How does a binder grip a surface that mixes exposed backbone, oily side chains and charges of both signs? The target, a STAS domain-containing protein from Amycolatopsis, offers a strand edge beside a helix, with arginines and glutamates scattered among hydrophobic residues. A partner has to satisfy the backbone and cover the nonpolar surface while bringing each charge near a suitable neighbour.

Target sequence: MASGPESVSGFEIEALRRAGAVVVRVAGEVDLAAVPWLRRFLARALADRPALLVVDLSGVEFLGIRAVSELVRARRAAGEATQVRVVAPGGASLRPLTLAGVTREVSVTATLAQALADR

The binder is a 124-residue nanobody with this starting sequence: QVQLVESGGGLVQAGGSLRLSCAASGRTRFIRYMGWFRQAPGKEREFVAAISVSDGSTYYADSVKGRFTISRDNAKNTVYLQMNSLKPEDTAVYYCAASGWDDVTTALEDYRYWGQGTQVTVSS

Backbone model:
């Protein structure tokens, strides 16, 4: 299979396990090229059926509409087995979520500490 | 952006040794594992070795255990692959790769970051 694409503008993603939670942290430009990676990380995170999935968008510089759709898809795939919370401090991370109405479907907090506090 | 740059490939006779290096730069805090894959002509890219950036735990494919050693220099954000007792079957392009997962994985699809590759050729 081909190697993953290289990008000058950069999209970064990591997943960290905490007791009972998985934190998926994202940075940079989350455009169409980033969507397959976001989908894969969210799917793998949910496969372990954690009590909590936190998607931390605090490092995001641009959040495309297809990426927003992946967050909704993950929330719906989580069902009742996994709580899904999103960290979106403002600006580039929060505005697309608000415009798409996603804040009505998932819990959104300003900081990671807030997202982890009510476990 | 994370960038990975490999070096150290070349031509070596069977039984010989080579040491590959991979330097990471950019937003390296997103790297949880660094490692190596390889691809021989006509074959799929396969896992070789990986090392945790947090605790230094190492993992190897069965085909290289006992012959290859992965290590890391934390100060330089650099991993090394020491390849001893090389065989013609080790001939491949070797790729440095890095993953943002905090668990080891041998699946290509879990590695977000890739170098350009370095050729290793082992002659008889």
């Amino acid at each position: 299979m081909a190697s993953g694409p290289e990008s000058v503008s950069g999209f970064e993603i990591e997943a960290l396990r905490r007791a009972g939670a998985v934190v998926v942290r994202v940075a940079g430009e989350v455009d169409l090229a980033a969507v397959p990676w976001l989908r894969r990380f969210l799917a793998r995170a949910l496969a372990d059926r954690p009590a909590l999935l936190v998607v931390d968008l605090s490092g995001v510089e641009f959040l495309g509409i297809r990426a927003v759709s992946e967050l909704v898809r993950a929330r719906r795939a989580a069902g009742e087995a996994t709580q899904v919370r999103v960290v979106a401090p403002g600006g580039a991370s929060l505005r697309p979520l608000t415009l798409a109405g996603v804040t009505r479907e998932v819990s959104v907090t300003a900081t990671l500490a807030q997202a982890l506090a009510d476990r | 952006q994370v960038q990975l740059v490999e070096s150290g490939g070349g031509l070596v006779q069977a039984g010989g040794s080579l040491r590959l290096s991979c330097a990471a730069s950019g937003r390296t805090r997103f790297i949880r594992y660094m490692g190596w894959f390889r691809q021989a002509p006509g074959k799929e890219r396969e896992f070789v070795a990986a090392i945790s950036v947090s605790d230094g735990s190492t993992y190897y494919a069965d085909s290289v255990k006992g012959r290859f050693t992965i290590s890391r220099d934390n100060a330089k954000n650099t991993v090394y692959l020491q390849m001893n007792s090389l065989k013609p079957e080790d001939t491949a392009v070797y790729y440095c790769a890095a993953s943002g997962w905090d668990d080891v994985t041998t699946a290509l699809e879990d590695y977000r970051y890739w170098g350009q590759g370095t050729q290793v050729t082992v002659s008889s």

Numbering runs sequentially along each chain and follows no antibody scheme. All structures and binding effects here are computed, and none is an experimental measurement. Each mutant is compared with the working design, the best one up to that point.

What happens with F30L, in the binder's CDR1 loop?

Result: a large predicted loss. F30 lies against target residues E12, I13, E14 and A27, whereas the leucine mutant has no reliable placement on the target. Leucine is also hydrophobic, so the likely difference is shape: a broad, flat ring can cover a stretch of strand that a smaller, branched side chain cannot.

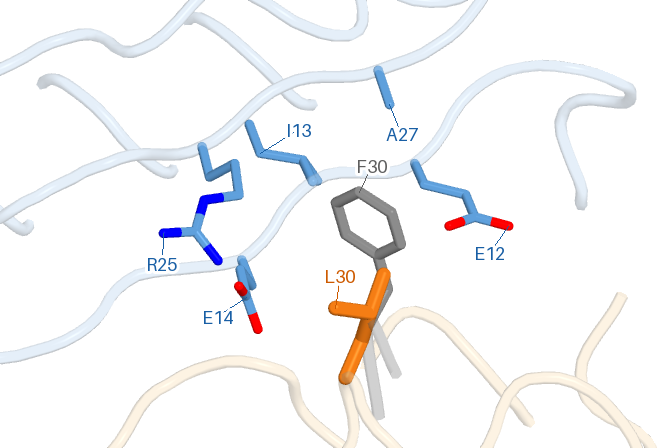
F30L near target E12, I13, E14, R25 and A27, with the old side chain gray, the new one orange and target residues blue. In every panel, a dashed line is a polar contact in that particular model; only those that persist from model to model count as bonds in the text.

How does Y111L, in the binder's CDR3 loop, fare?

Result: predicted affinity is much lower. Y111 only grazes target W37, yet with leucine the model cannot settle on a bound arrangement. So slight a contact does not explain the loss. The tyrosine may instead support the shape of its own loop.

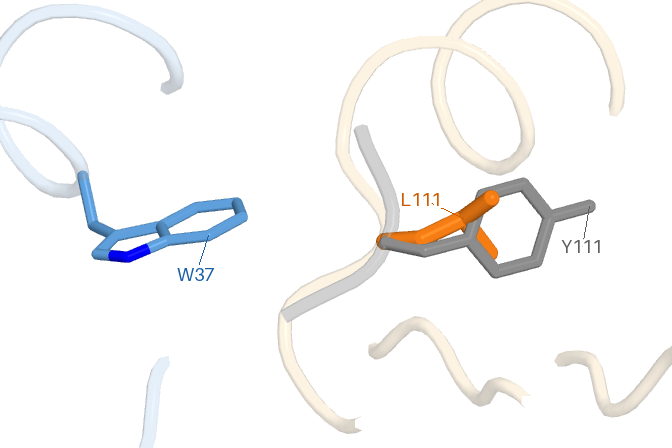
Y111L laid onto the earlier design's pose, beside target W37.

What does R29W do in CDR1?

Result: the prediction is essentially unchanged. Binder R29 forms a salt bridge with target E14 but also sits near the like charge of target R25. Tryptophan only brushes both. Giving up an attraction and a repulsion together may roughly cancel, and the working design keeps R29.

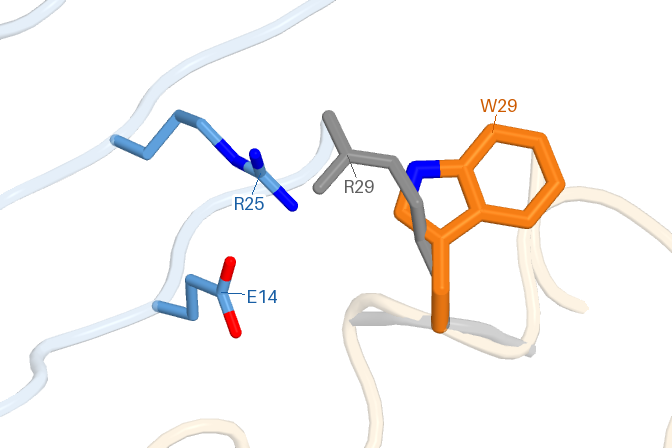
R29W with target E14 and R25.

What follows from D103Y in CDR3?

Result: the mutant comes out far behind in the prediction. Binder D103 rests against target R17 and forms a salt bridge with it, while the tyrosine version yields no trustworthy complex. A small acid suits this arginine-rich area, and a bulky neutral ring probably gives up both charge pairing and fit.

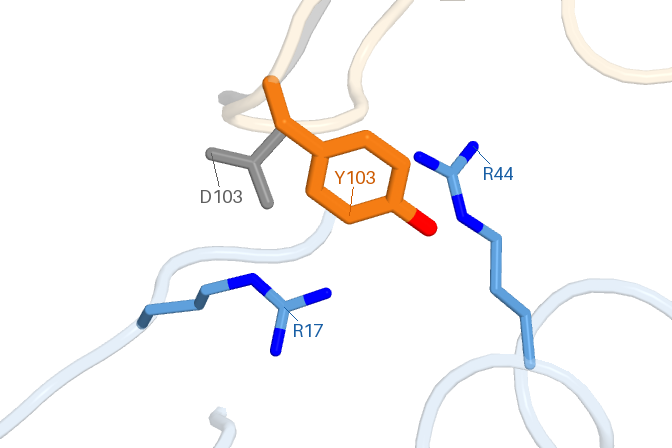
D103Y overlaid on the earlier design's pose, with target R17 and R44.

How does an acid do at binder position 111, in Y111E?

Result: the modelled interaction gets much weaker. The light touch of Y111 on target W37 gives way to an uncertain binding geometry. Glutamate might seem a match for a target with so many arginines, but it presumably cannot stand in for the ring within the loop.

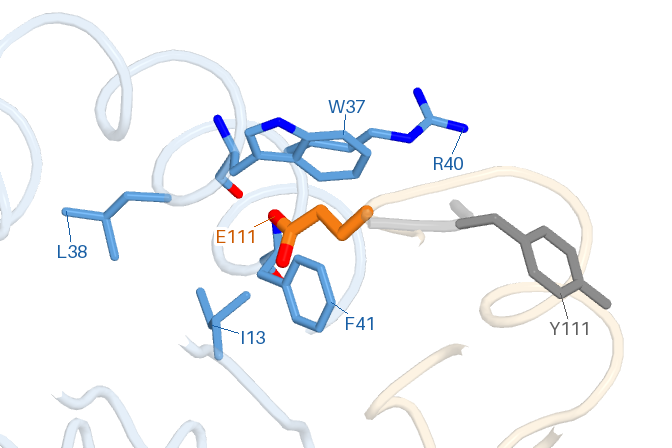
Y111E placed on the earlier design's pose, near target I13, W37, L38, R40 and F41.

What is the effect of turning an acid into its amide, with D102N in CDR3?

Result: predicted affinity falls sharply. Binder D102 makes a backbone-to-backbone hydrogen bond with target A15, packs against L16 and hydrogen-bonds to the backbone of R17. The asparagine mutant finds no dependable position. Since size hardly changes, the carboxylate itself probably matters, as a strong acceptor for a backbone NH and a negative charge in positive surroundings.

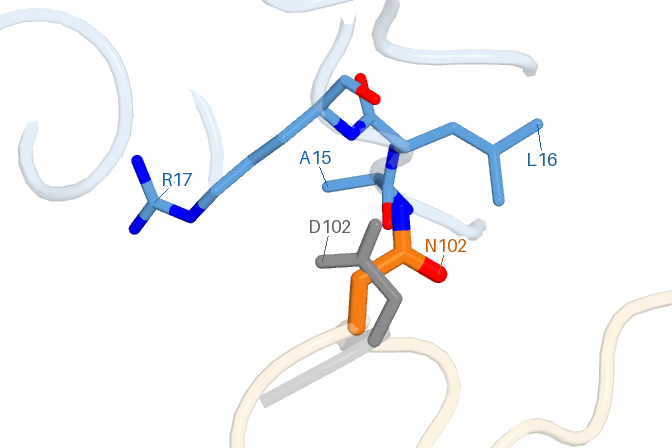
D102N superimposed on the earlier design's pose, with target A15, L16 and R17.

What about the neighbouring replacement, W101S?

Result: a heavy loss in predicted binding. Binder W101 spans the target's strand and helix, touching A15 on one and F41, R44 and A45 on the other. With serine, the docking becomes uncertain. A small polar side chain would leave bare the surface that the indole ring covers, which is the likely cost.

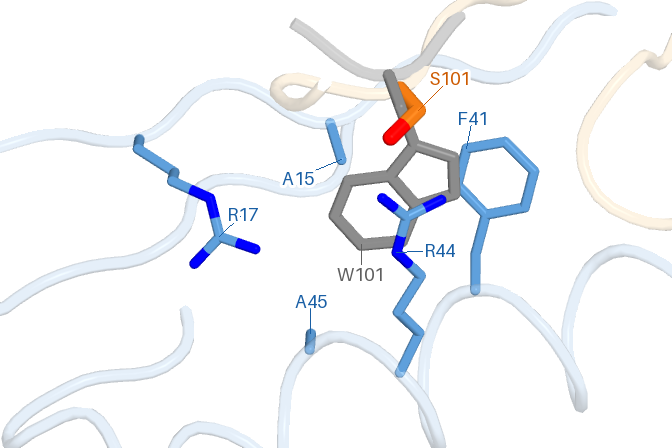
W101S laid onto the earlier design's pose, among target A15, R17, F41, R44 and A45.

What happens when CDR3 acquires a side chain through G100N?

Result: predicted affinity is lower. The backbone of binder G100 hydrogen-bonds to that of target A15, and the mutant's placement is unreliable. Asparagine has the same backbone groups, so the trouble may be crowding, or a backbone bend that glycine adopts more easily.

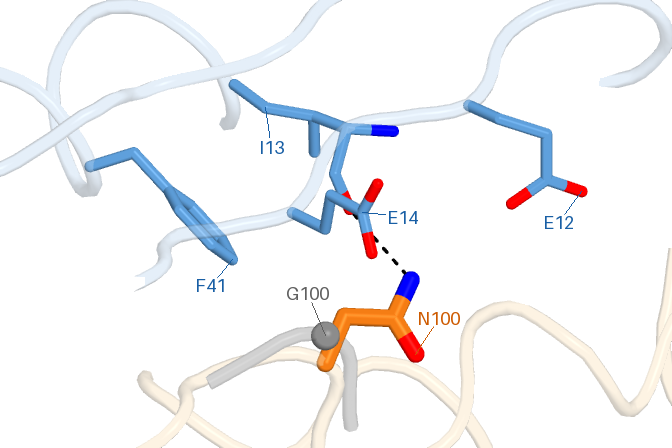
G100N near target E12, I13, E14 and F41.

How does a positive charge do at binder position 111, in Y111R?

Result: it falls far behind in the prediction. Again a tyrosine that hardly meets target W37 is removed, and again no convincing complex emerges. With leucine, glutamate and arginine faring alike, charge alone is an unlikely explanation. A structural role for the tyrosine fits all three, though it remains an inference.

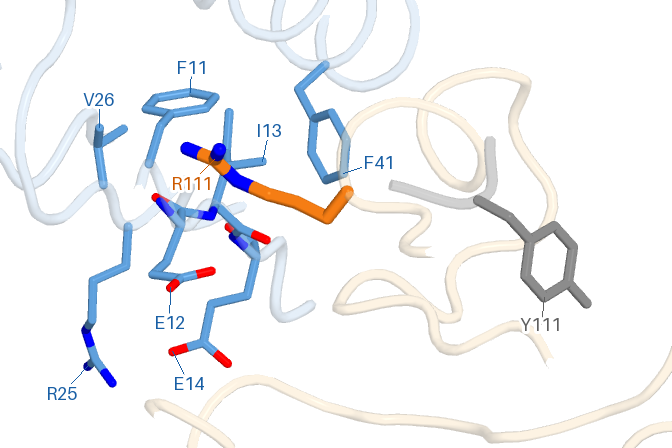
Y111R overlaid on the earlier design's pose, with target F11, E12, I13, E14, R25, V26 and F41.

What does the long, basic side chain of G100R do?

Result: the modelled interaction weakens greatly. Where glycine pairs with the backbone of target A15, arginine leaves the model unsure how the proteins meet. Acidic target residues lie nearby, but a long side chain probably obstructs the close approach that backbone pairing needs.

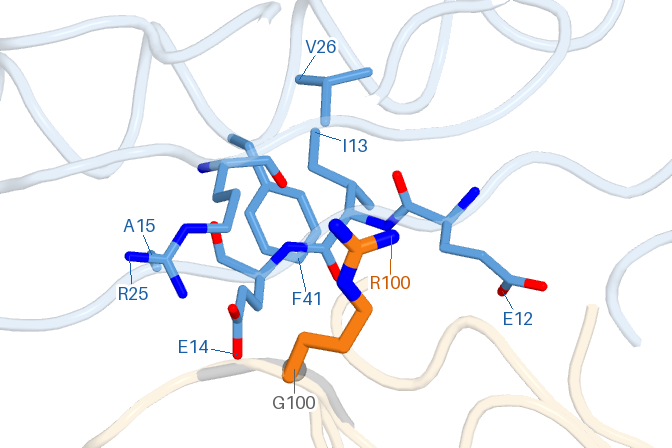
G100R placed on the earlier design's pose, near target E12, I13, E14, A15, R25, V26 and F41.

How does R29V compare in CDR1?

Result: it comes out level in the prediction. Valine makes only glancing contact with target E14 and R25, dropping both the salt bridge and the like-charge encounter. Arginine, tryptophan and valine perform similarly, suggesting that this position contributes little on balance. R29 stays.

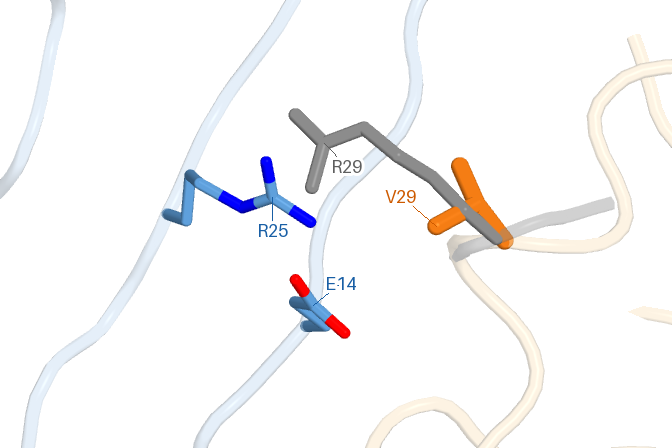
R29V with target E14 and R25.

What comes of an aromatic ring at binder position 100, in G100F?

Result: a large predicted loss. The glycine's backbone link to target A15 is replaced by no well-defined binding mode. Polar, charged and aromatic replacements all trail glycine, and the two larger ones trail furthest, as expected if there is little room here.

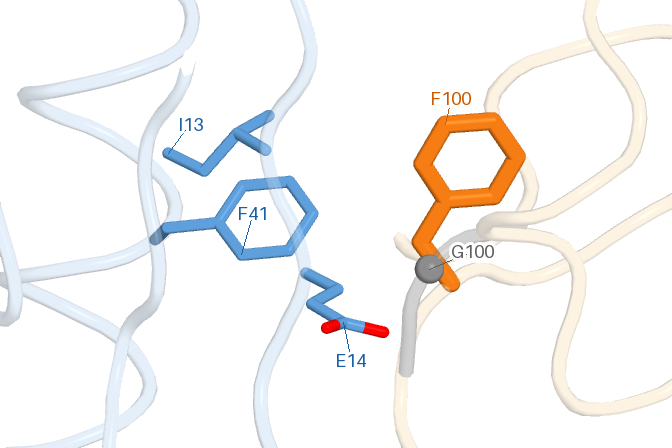
G100F near target I13, E14 and F41.

What does one extra carbon do, with V104L in CDR3?

Result: predicted affinity is higher, and L104 enters the working design. Valine and leucine both just skim target R44, so the contacts do not account for the gain. Leucine does not branch next to the backbone as valine does, and it may suit the loop's conformation better.

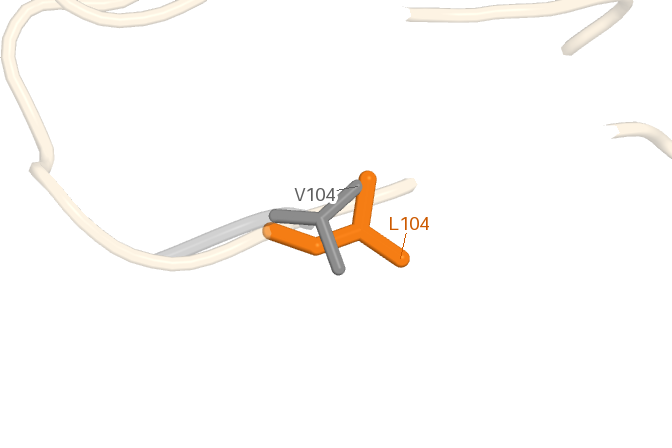
V104L, with no target residue close enough to be drawn.

How does R112I, also in CDR3, fare?

Result: no appreciable predicted change. In the working design, binder R112 hydrogen-bonds to target S9 and the backbone of F11, and lies against W37. Isoleucine loses those bonds but packs against both F11 and W37, while binder Q1 loses its contact with S9. Hydrophobic contact seems to compensate for the polar bonds. The working design retains R112.

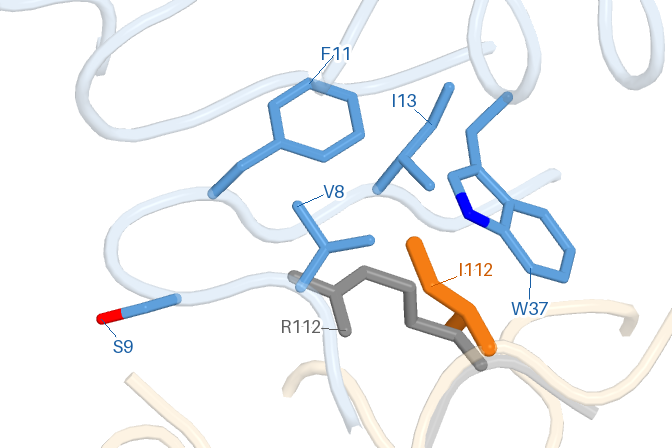
R112I with target V8, S9, F11, I13 and W37.

What is the effect of R32H in CDR1?

Result: a predicted gain, and H32 is carried forward alongside L104. Binder R32 forms a salt bridge with target E14 and packs on L16, but lies close to the positive R25. Histidine keeps the L16 contact and hydrogen-bonds to E14 without that like-charge pairing. Elsewhere, binder D102 stops packing against target R17 and gains a salt bridge with R18.

Removing the charge at position 29 has little effect, so relief from R25 may not be the whole explanation. The benefit plausibly also comes from preserving a bond to E14 and from the new charge pair made by D102.

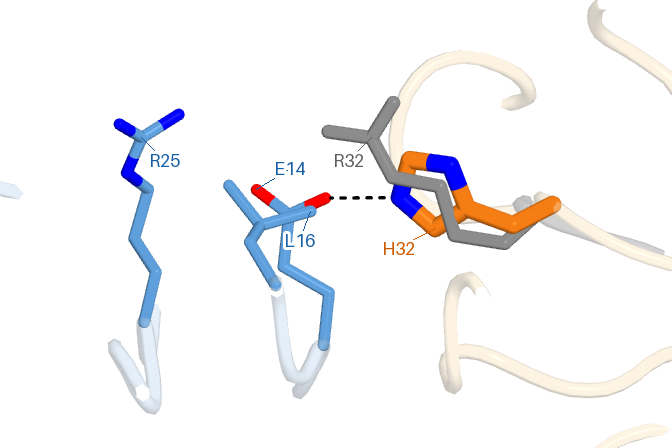
R32H with target E14, L16 and R25.

What does an added methyl group do, with S99T in CDR3?

Result: the modelled interaction gets stronger, and T99 joins the working design. Neither serine nor threonine has a persistent contact with the target, but binder W101 now also packs against target V22. The branched threonine may steady the loop and seat the tryptophan better, acting indirectly.

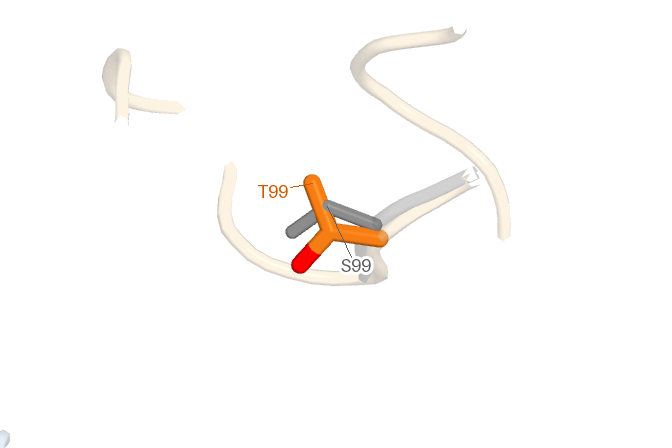
S99T, with no target residue near enough to be shown.

The best design overall carries R32H, S99T and V104L. It comes out far ahead of the starting nanobody in the prediction, and its interface is modelled with confidence.

Final sequence: QVQLVESGGGLVQAGGSLRLSCAASGRTRFIHYMGWFRQAPGKEREFVAAISVSDGSTYYADSVKGRFTISRDNAKNTVYLQMNSLKPEDTAVYYCAATGWDDLTTALEDYRYWGQGTQVTVSS

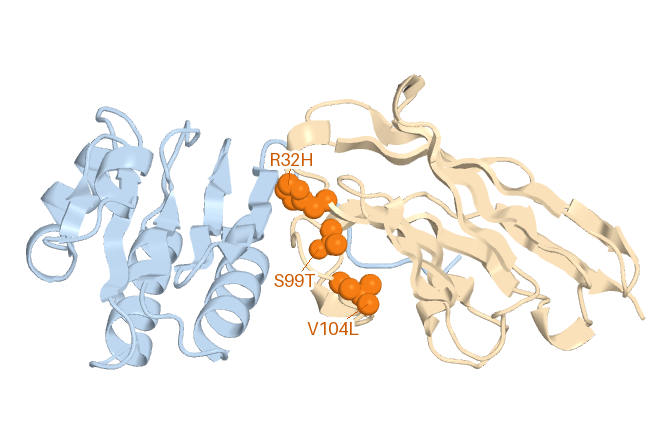
The whole final complex, with the target pale blue, the binder pale orange and the side chains that differ from the start as orange spheres.

What, then, does this target want? The predictions favor a CDR3 that pairs with the backbone of target A15, using glycine at binder position 100 and aspartate at 102. They favor a large aromatic at 101, where tryptophan covers target A15, R17, V22, F41, R44 and A45. Acids suit the neighbouring arginines: in the final model, binder D102 pairs with target R18, D103 with R17 and R44, and D110 with R40 and R44, although D110 is never varied.

In CDR1, the predictions favor phenylalanine at 30 against the target's strand, and histidine at 32 to bond with target E14 without a full positive charge near R25. Tyrosine at 111, threonine at 99 and leucine at 104 are preferred despite little direct contact, perhaps because they shape CDR3. Positions 29 and 112 tolerate the hydrophobic replacements tried. On this computed evidence, the things to avoid are adding a side chain at 100, removing the aromatic rings at 30, 101 or 111, and neutralizing the acids at 102 or 103.